Antibody edits against a cupin type-2 domain-containing protein

Target sequence: MVSLQSLDDLEGEPHAELFPGEEPQTIRLSLDEGEEIAPHQHPDRQIVFHQLSGAVDVTLGEETYELSPGDVARFDGDQYVSPKARSDSEALLVLAPREE

Starting antibody, each chain numbered sequentially: VH: EVQLQESGPSLVKPSQTLSLTCSVTGDSITKNYQSWIRKFPGNKLEYMGYIFGKSKTYYHPSLKSRISITRDTSKNQYYLQLNSVTTEDTATYYCARIDDGYWGQGTSVTVSS VL: DIVLTQSPATLSVTPGDSVSLSCRASQSYLAMIHWYQQKSHESPRLLIKYGKYLVSGIPSRFSGSGSGTDFTLSINSVETEDFGMYFCQQVGFPPRTFGGGTKLEIK

A model of the two together, with the target as the first chain:
């Protein structure tokens, strides 16, 4: 059985869940130009961040990475993460359980 | 100093529309998630929805068929409309900025015949 | 929908006691929990944002901790002004659901 969701059909900002209650947690991130999410952690998660539109600066700890449409970043959720939109932006995030 | 103030009727009859205004001073209403929250008798809080950015809105699924949140940026006000009210909509209604914790004083609304 | 379960429903303490209030989320989520105090006839007052960041002007006896599904508000040496209702709220993800609250009362 497949769960199918279109990003444009989701409601909610800055985060909207595609498949509520299901693993892996899958999230649409929507940010207006200049909007920033305070530094936070995703404990025990591996994060895939797929920039879809606009540009976002993703700060991981003390380093900042500029993401443009099409860029994909993978990082450890135990770091403090803070995205800031340089323009109206949309991204897809997948938060998978970390395997050790 | 950011201040939020609710205004509107304290008594609404069943089946009518509840209309409330939040007046904001000290900051623009376009910068944050401008929210409506209500507290029922018995201390239960319910997040009702928000308006943000270029008039993007979100409504709690249980209210979606009868709620509307709008704003007027020239007046720095935003509004709640709740259609077809019943006695179960009796509550204290708050406007708030969730991200930085500014809340209005609340306005008590009773839905009664 | 995320359900936030707060426990205990009522906590009776003597001023000077140290206490912990629990908020448990039905799903593993970010540390994007706000903690509020609400006294009778007052609006909620934000104490802790995003799980652990103390809001400016809030006494340092308040602290927040936790991750995953389990979050805690701690009050070190409760003062008489601390009695009232405490709520947690999941933020950032709609709906931004509140927990059912914990009443902190004098023993």
């Amino acid at each position: 059985m497949v769960s199918l969701q279109s990003l444009d059909d989701l409601e909610g900002e800055p985060h909207a869940e595609l498949f509520p209650g299901e693993e892996p947690q899958t999230i649409r991130l929507s940010l207006d130009e200049g909007e920033e999410i305070a530094p936070h952690q995703h404990p025990d998660r591996q994060i895939v961040f797929h920039q879809l539109s606009g540009a976002v600066d993703v700060t991981l700890g003390e380093e900042t990475y500029e993401l443009s449409p099409g860029d994909v970043a993978r990082f450890d959720g135990d770091q403090y993460v803070s995205p800031k939109a340089r323009s109206d932006s949309e991204a897809l995030l997948v938060l998978a359980p970390r395997e050790e | 100093e950011v201040q939020l103030q609710e205004s509107g009727p304290s008594l609404v009859k069943p089946s009518q529309t509840l209309s409330l205004t939040c007046s904001v001073t000290g900051d623009s209403i376009t910068k944050n998630y401008q929210s409506w929250i209500r507290k029922f008798p018995g201390n239960k809080l319910e997040y009702m929805g928000y308006i943000f950015g270029k008039s993007k809105t979100y409504y709690h699924p249980s209210l979606k068929s009868r709620i509307s949140i709008t704003r007027d940026t020239s007046k720095n006000q935003y509004y709640l409309q709740l259609n077809s009210v019943t006695t179960e909509d009796t509550a204290t209604y708050y406007c708030a900025r969730i991200d930085d914790g500014y809340w209005g004083q609340g306005t008590s609304v009773t839905v009664s015949s | 929908d995320i359900v936030l379960t707060q426990s205990p429903a009522t906590l009776s303490v003597t001023p000077g006691d140290s206490v912990s209030l629990s908020c448990r989320a039905s799903q593993s989520y970010l540390a994007m929990i706000h903690w509020y105090q609400q006294k009778s006839h007052e609006s909620p007052r934000l104490l802790i944002k995003y799980g652990k960041y103390l809001v400016s002007g809030i006494p340092s006896r308040f602290s927040g901790s936790g991750s995953g599904t389990d979050f805690t508000l701690s009050i070190n040496s409760v003062e008489t002004e601390d009695f009232g209702m405490y709520f947690c709220q999941q933020v950032g993800f709609p709906p931004r659901t509140f927990g059912g609250g914990t009443k902190l009362e004098i023993k």

All structures and binding effects described here are computed predictions rather than measurements.

Q: If L:Tyr29Asp were adopted, would it be worth keeping for predicted binding? (H: and L: mark the antibody's heavy and light chains; unprefixed residues are the target's.)

A: Not especially; predicted binding barely changes, and the starting design remains the running best. In CDR-L1, L:Tyr29 hydrogen-bonds to Glu17 and rests against it and Gln25. Aspartate makes no lasting contact, but L:Leu30 gains packing against His15, and L:Tyr53 against Pro39, which may compensate.

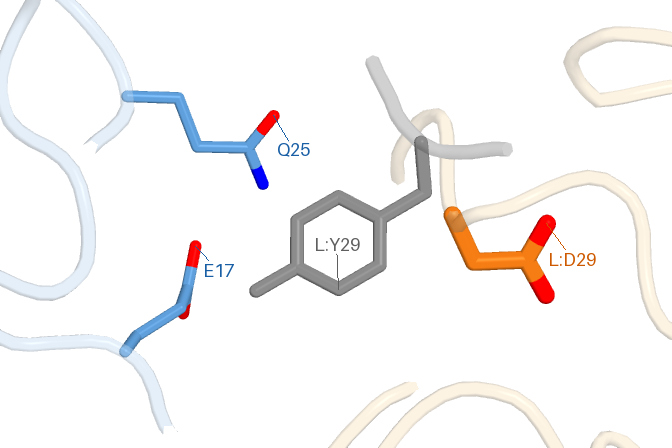
L:Tyr29Asp near Glu17 and Gln25, with the old side chain gray, the new one orange and target residues blue. Here and below, any dashes link polar atoms that lie close in one sampled model; only those that persist from model to model count as bonds in the text.

Q: If H:Gly53Leu were the only difference from the running best, would modelled binding remain the same?

A: No, it would decrease. H:Gly53, in CDR-H2, only grazes Asp32, and the leucine variant cannot be placed reliably on the target. The loop may need glycine's small size or backbone flexibility.

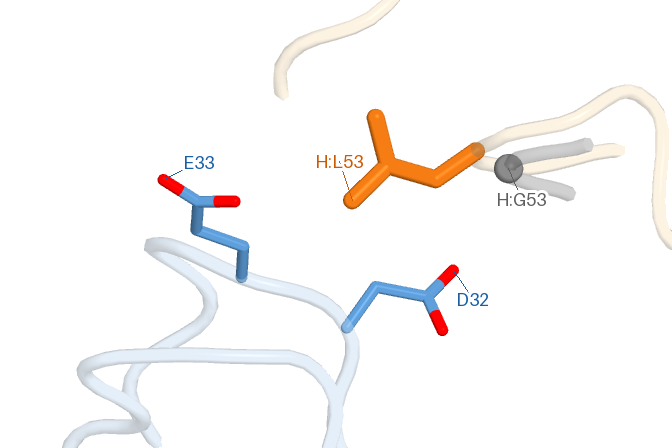
H:Gly53Leu near Asp32 and Glu33.

Q: Does H:Tyr50Thr compromise predicted recognition of the target?

A: Yes, severely. H:Tyr50, in CDR-H2, lies against Glu13 and hydrogen-bonds to its side chain and backbone. The variant has no dependable pose. Threonine keeps a hydroxyl but is probably too short to reach Glu13.

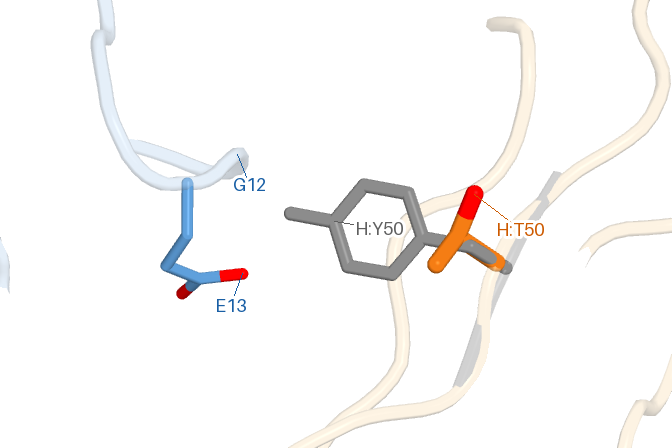
H:Tyr50Thr near Gly12 and Glu13, with the variant laid onto the earlier design's pose.

Q: Up, down or flat: how does H:Tyr58Thr + L:Gln27Phe + L:Tyr53Phe affect computed binding?

A: Sharply down, with no reliable pose. In the running best, H:Tyr58 (CDR-H2) covers Glu11 and Gly12, L:Gln27 (CDR-L1) brushes Glu17 and Gly21, and L:Tyr53 (CDR-L2) hydrogen-bonds to the Pro39 backbone. Losing the first tyrosine's ring or the second's hydroxyl could matter, but no edit can be singled out.

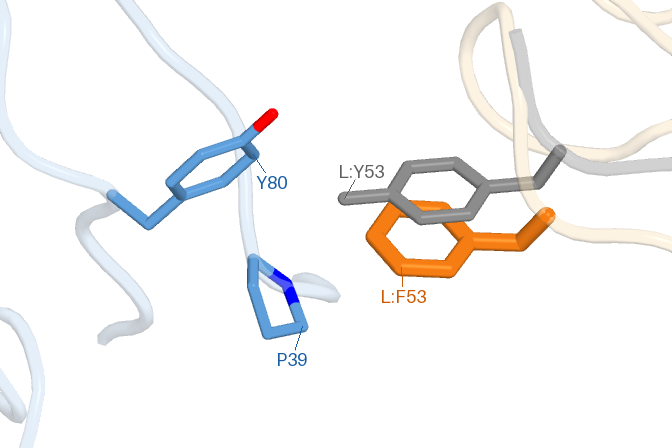
L:Tyr53Phe near Pro39 and Tyr80.

Q: Would L:Tyr29His + L:Lys52Tyr be worth keeping for predicted binding?

A: Not especially; predicted binding is about level. L:His29 gives up Glu17 and only skims Gln25. In CDR-L2, L:Lys52 hydrogen-bonds to and leans on Tyr80, whereas tyrosine lies against Gln41 and Pro43. L:Leu30 gains contact with His15, Ile27 and His42, while H:Tyr58 leaves Glu11 and hydrogen bonds to Pro39 and His15 disappear. Gains and losses seem to cancel.

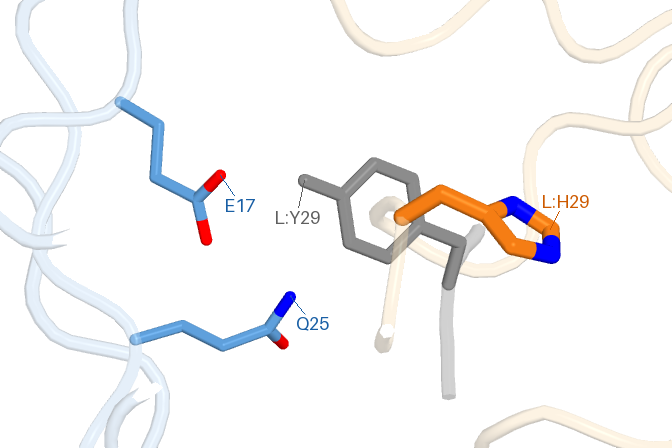
L:Tyr29His near Glu17 and Gln25.

Q: If H:Tyr33His + H:Lys54Asn were the only change to the running best, would modelled binding stay the same?

A: No, it would fall steeply. H:Tyr33 (CDR-H1) presses on Glu13 and Pro14 and hydrogen-bonds to Glu35, while H:Lys54 (CDR-H2) forms a salt bridge with Asp88. The variant has no trustworthy pose. Either the smaller ring or the lost positive charge could be responsible.

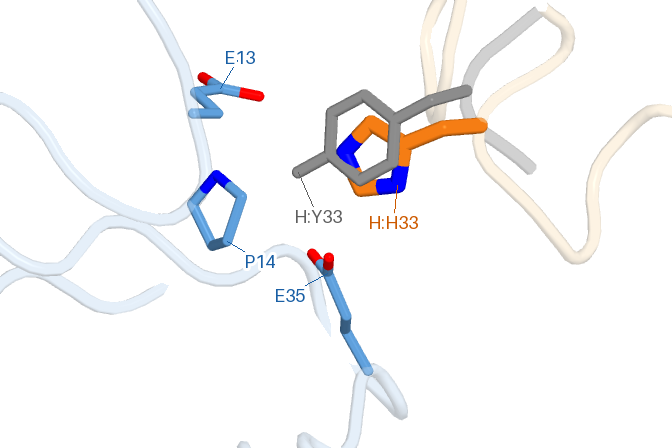
H:Tyr33His near Glu13, Pro14 and Glu35.

Q: Does H:Phe52His compromise predicted recognition?

A: No, predicted recognition improves, and this becomes the running best. In CDR-H2, phenylalanine lies against Asp32 and Glu35 but cannot hydrogen-bond to them. Histidine keeps a ring against Glu35 and hydrogen-bonds to it and Glu13, so a polar ring appears to suit this acidic patch. H:Lys56 also gains a salt bridge to Glu13, although H:Tyr33 loses its bond to Glu35 and L:Tyr29 leaves Gln25.

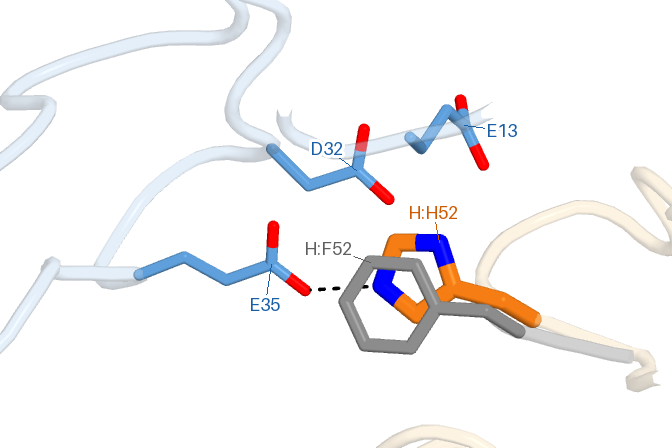
H:Phe52His near Glu13, Asp32 and Glu35.

Q: Up, down or flat: what does H:Tyr33Phe + H:Lys56Phe + L:Pro94Leu do to computed binding?

A: Down, and the antibody sits differently. H:33 moves from Glu13 and Pro14 to Pro39 and Tyr80. H:56 (CDR-H2) trades its Glu13 salt bridge for faint contact with Glu62 and Thr64, and L:94 (CDR-L3) moves from Gly12 to Ala38. Removing a positive charge beside an acidic surface is a plausible cause, though it is not isolated.

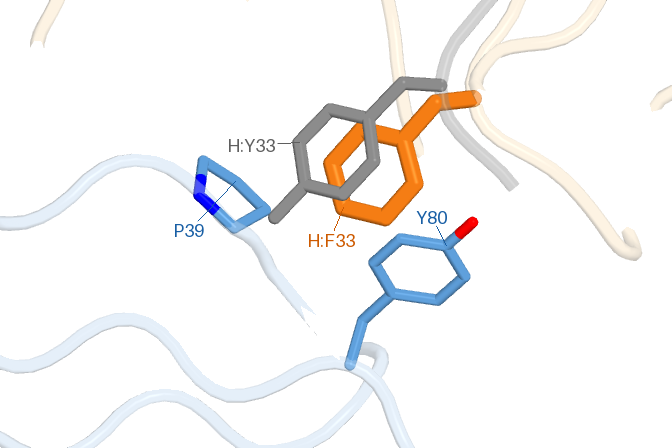
H:Tyr33Phe near Pro39 and Tyr80, with the old binder laid onto the new pose.

Q: Would L:Tyr29Phe + L:Ala31Glu + L:Tyr50Ile be worth adopting for predicted binding?

A: Yes, predicted binding improves, and all three edits enter the running best. L:Phe29 loses the Glu17 hydrogen bond and has no stable contact. In CDR-L1, L:Glu31 reaches Pro43, where alanine only grazed Gln41. In CDR-L2, L:Ile50 just brushes Ala38 and His40, where tyrosine rested on Ala38.

Nearby, L:Gln27 now hydrogen-bonds to Glu17, L:Ser28 bonds to Gln25 and L:Leu30 meets Ile27, while L:Gly92 loses its backbone bond to His15. A better-seated CDR-L1 may explain the gain, but no single edit can take the credit.

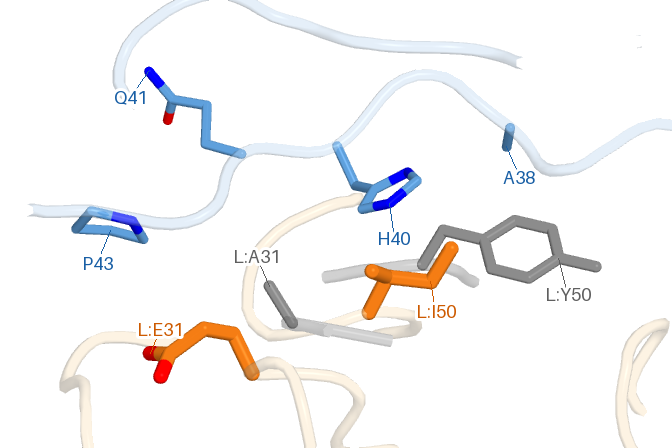
L:Ala31Glu + L:Tyr50Ile near Ala38, His40, Gln41 and Pro43.

Q: With H:Tyr33Ser + L:Phe93Ser as the only difference, would modelled binding match the running best?

A: No, it would be far weaker, with no reliable pose. H:Tyr33 covers Glu13 and Pro14, and L:Phe93 (CDR-L3) spans His15, Glu17 and Ile27. Serine is probably too small to replace such broad surfaces, though this variant cannot apportion the loss.

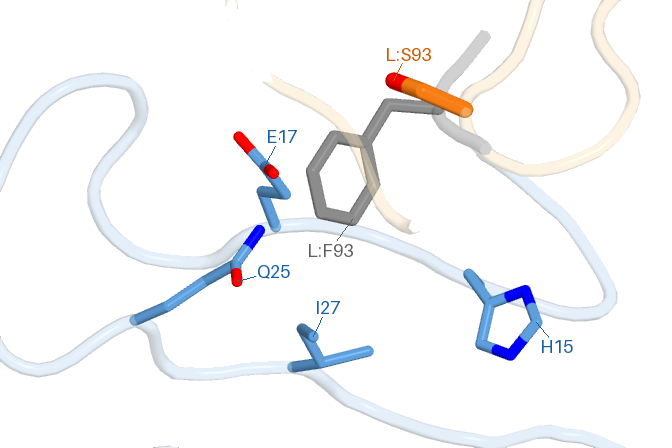
L:Phe93Ser near His15, Glu17, Gln25 and Ile27.

Q: Does L:Glu31Ile compromise predicted recognition?

A: Yes, it does. Glutamate rests against Pro43, whereas isoleucine finds no lasting partner. L:Gln27 and L:Ser28 also lose their hydrogen bonds, and L:Met32 leaves His15. The longer, unbranched glutamate seems to help position the whole loop.

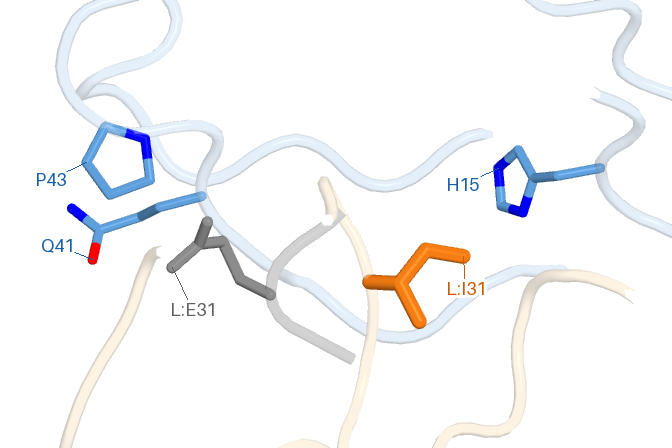
L:Glu31Ile near His15, Gln41 and Pro43.

Q: Up, down or flat: where does H:Lys56Arg + L:Tyr53Gln take computed binding?

A: Up, giving a new running best. Lysine pairs only with Glu13, while arginine, with its broad charged end, lies along Glu13 and forms salt bridges to it and Asp32. L:Gln53 gives up tyrosine's packing on Pro39 but keeps the backbone hydrogen bond. L:Ile50 settles against Ala38, and framework L:Ser67 against Pro43. Arginine is an appealing explanation, but the edits are not tested separately.

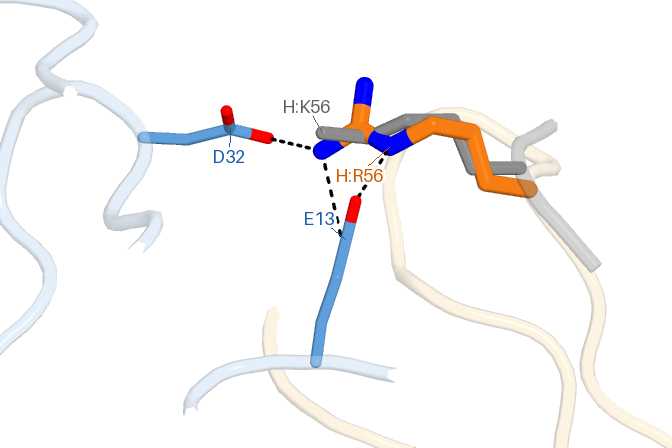
H:Lys56Arg near Glu13 and Asp32.

Q: Would L:Phe93Ser alone be worth keeping for predicted binding?

A: No, predicted binding declines sharply. Serine hydrogen-bonds to Glu17 but loses the ring's packing across His15, Glu17 and Ile27. L:Gln27 lets go of Glu17, and L:Glu31 of Pro43. New hydrogen bonds from L:Ser28 to Arg45 and from the L:Phe29 backbone to Gln25 apparently cannot replace that fit.

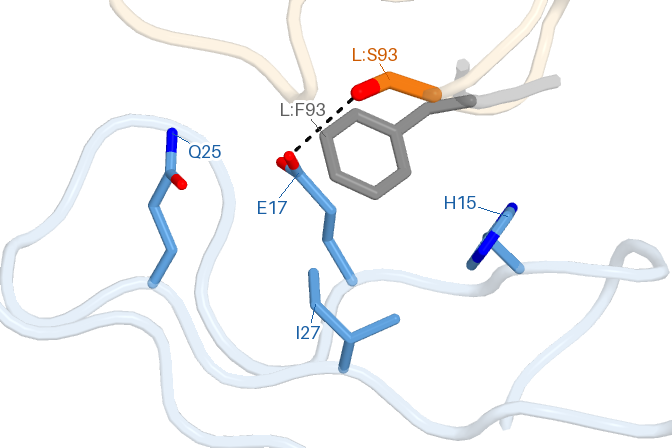
L:Phe93Ser near His15, Glu17, Gln25 and Ile27.

Q: If L:Phe93Ser + L:Pro94Val were the only difference from the running best, would modelled binding remain the same?

A: No, it would decrease, though less than with L:Phe93Ser alone. Serine again swaps broad packing for a bond to Glu17, and the L:Gln27 and L:Glu31 contacts again vanish. Valine rests on Gly12 as proline does, and the L:Leu30 backbone gains a bond to His42. The contacts do not clearly explain the milder loss.

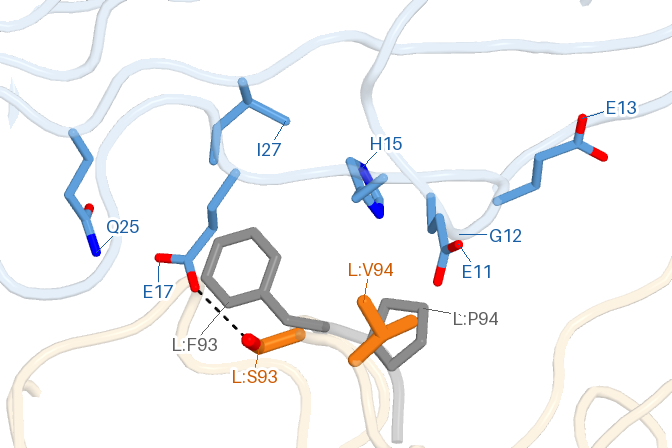
L:Phe93Ser + L:Pro94Val near Glu11, Gly12, Glu13, His15, Glu17, Gln25 and Ile27.

Q: Does L:Met32Phe + L:Gly92Phe compromise predicted recognition?

A: Yes, heavily. L:Met32 (CDR-L1) contacts His15, Ile37 and His40; phenylalanine loses His15. L:Gly92 (CDR-L3) barely reaches His15, whereas phenylalanine lies against it and Ile27. L:Leu30 loses those same partners, and L:Ser28 its bond to Gln25. The added rings may crowd CDR-L1 out of place.

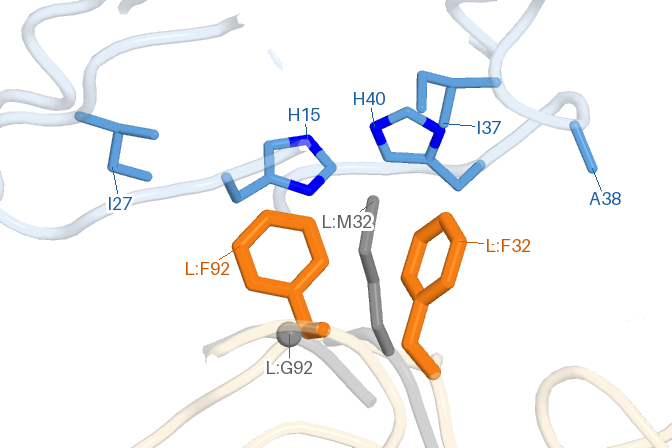
L:Met32Phe + L:Gly92Phe near His15, Ile27, Ile37, Ala38 and His40.

Q: Up, down or flat: how does H:Tyr33Phe + L:Gly92Phe + L:Phe93Ser affect computed binding?

A: Far down. H:Phe33 keeps tyrosine's contact with Glu13 and Pro14. L:Phe92 takes over the His15, Glu17 and Ile27 patch and bonds to His15 through its backbone, leaving L:Ser93 touching only His15. However, L:Ser28 loses Gln25, L:Met32 loses His40 and L:Ile50 loses Ala38. Moving the ring one position seems to disturb its neighbors, though an effect of H:Tyr33Phe cannot be excluded.

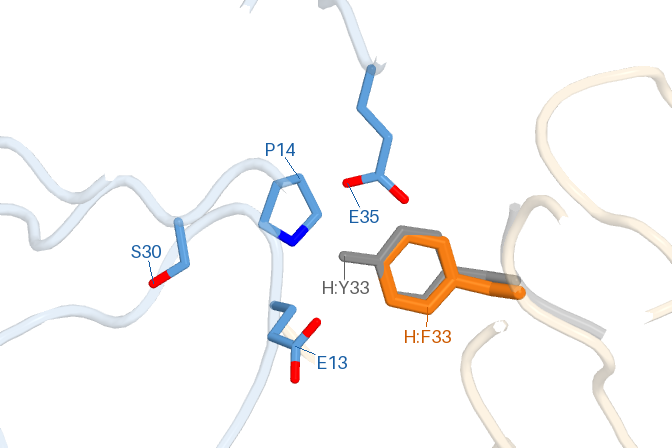
H:Tyr33Phe near Glu13, Pro14, Ser30 and Glu35.

The best design overall carries H:Phe52His + H:Lys56Arg + L:Tyr29Phe + L:Ala31Glu + L:Tyr50Ile + L:Tyr53Gln. It is predicted to bind far better than the start, with a confidently modelled interface.

Final sequence: VH: EVQLQESGPSLVKPSQTLSLTCSVTGDSITKNYQSWIRKFPGNKLEYMGYIHGKSRTYYHPSLKSRISITRDTSKNQYYLQLNSVTTEDTATYYCARIDDGYWGQGTSVTVSS VL: DIVLTQSPATLSVTPGDSVSLSCRASQSFLEMIHWYQQKSHESPRLLIKIGKQLVSGIPSRFSGSGSGTDFTLSINSVETEDFGMYFCQQVGFPPRTFGGGTKLEIK

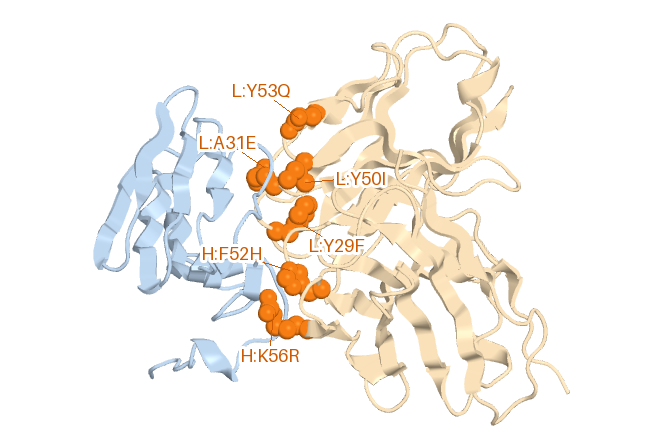
The whole final complex, with the target pale blue, the binder pale orange and side chains that differ from the start as orange spheres.

Against the target's acidic surface, the predictions favor hydrogen-bond donors and positive charges. These are H:Tyr50 and L:Arg96 at the Glu13 backbone, H:His52 finally at Asp32 and Glu35, H:Arg56 at Glu13 and Asp32, H:Lys54 at Asp88 and H:Lys64 at Glu11. Tyrosines at H:33 and H:58 cover Glu11 through Pro14. Of these, only H:50 and H:52 are tested singly.

On the light chain, the predictions favor phenylalanine at L:93 over His15, Glu17 and Ile27, with L:Leu30 and L:Met32 packed nearby, glutamate at L:31 against Pro43, and a donor at L:53 for the Pro39 backbone. L:29 appears tolerant. They disfavor shrinking H:Tyr50 or L:Phe93, placing isoleucine at L:31, and adding bulk at H:Gly53 or, judging from combined edits, at L:Gly92.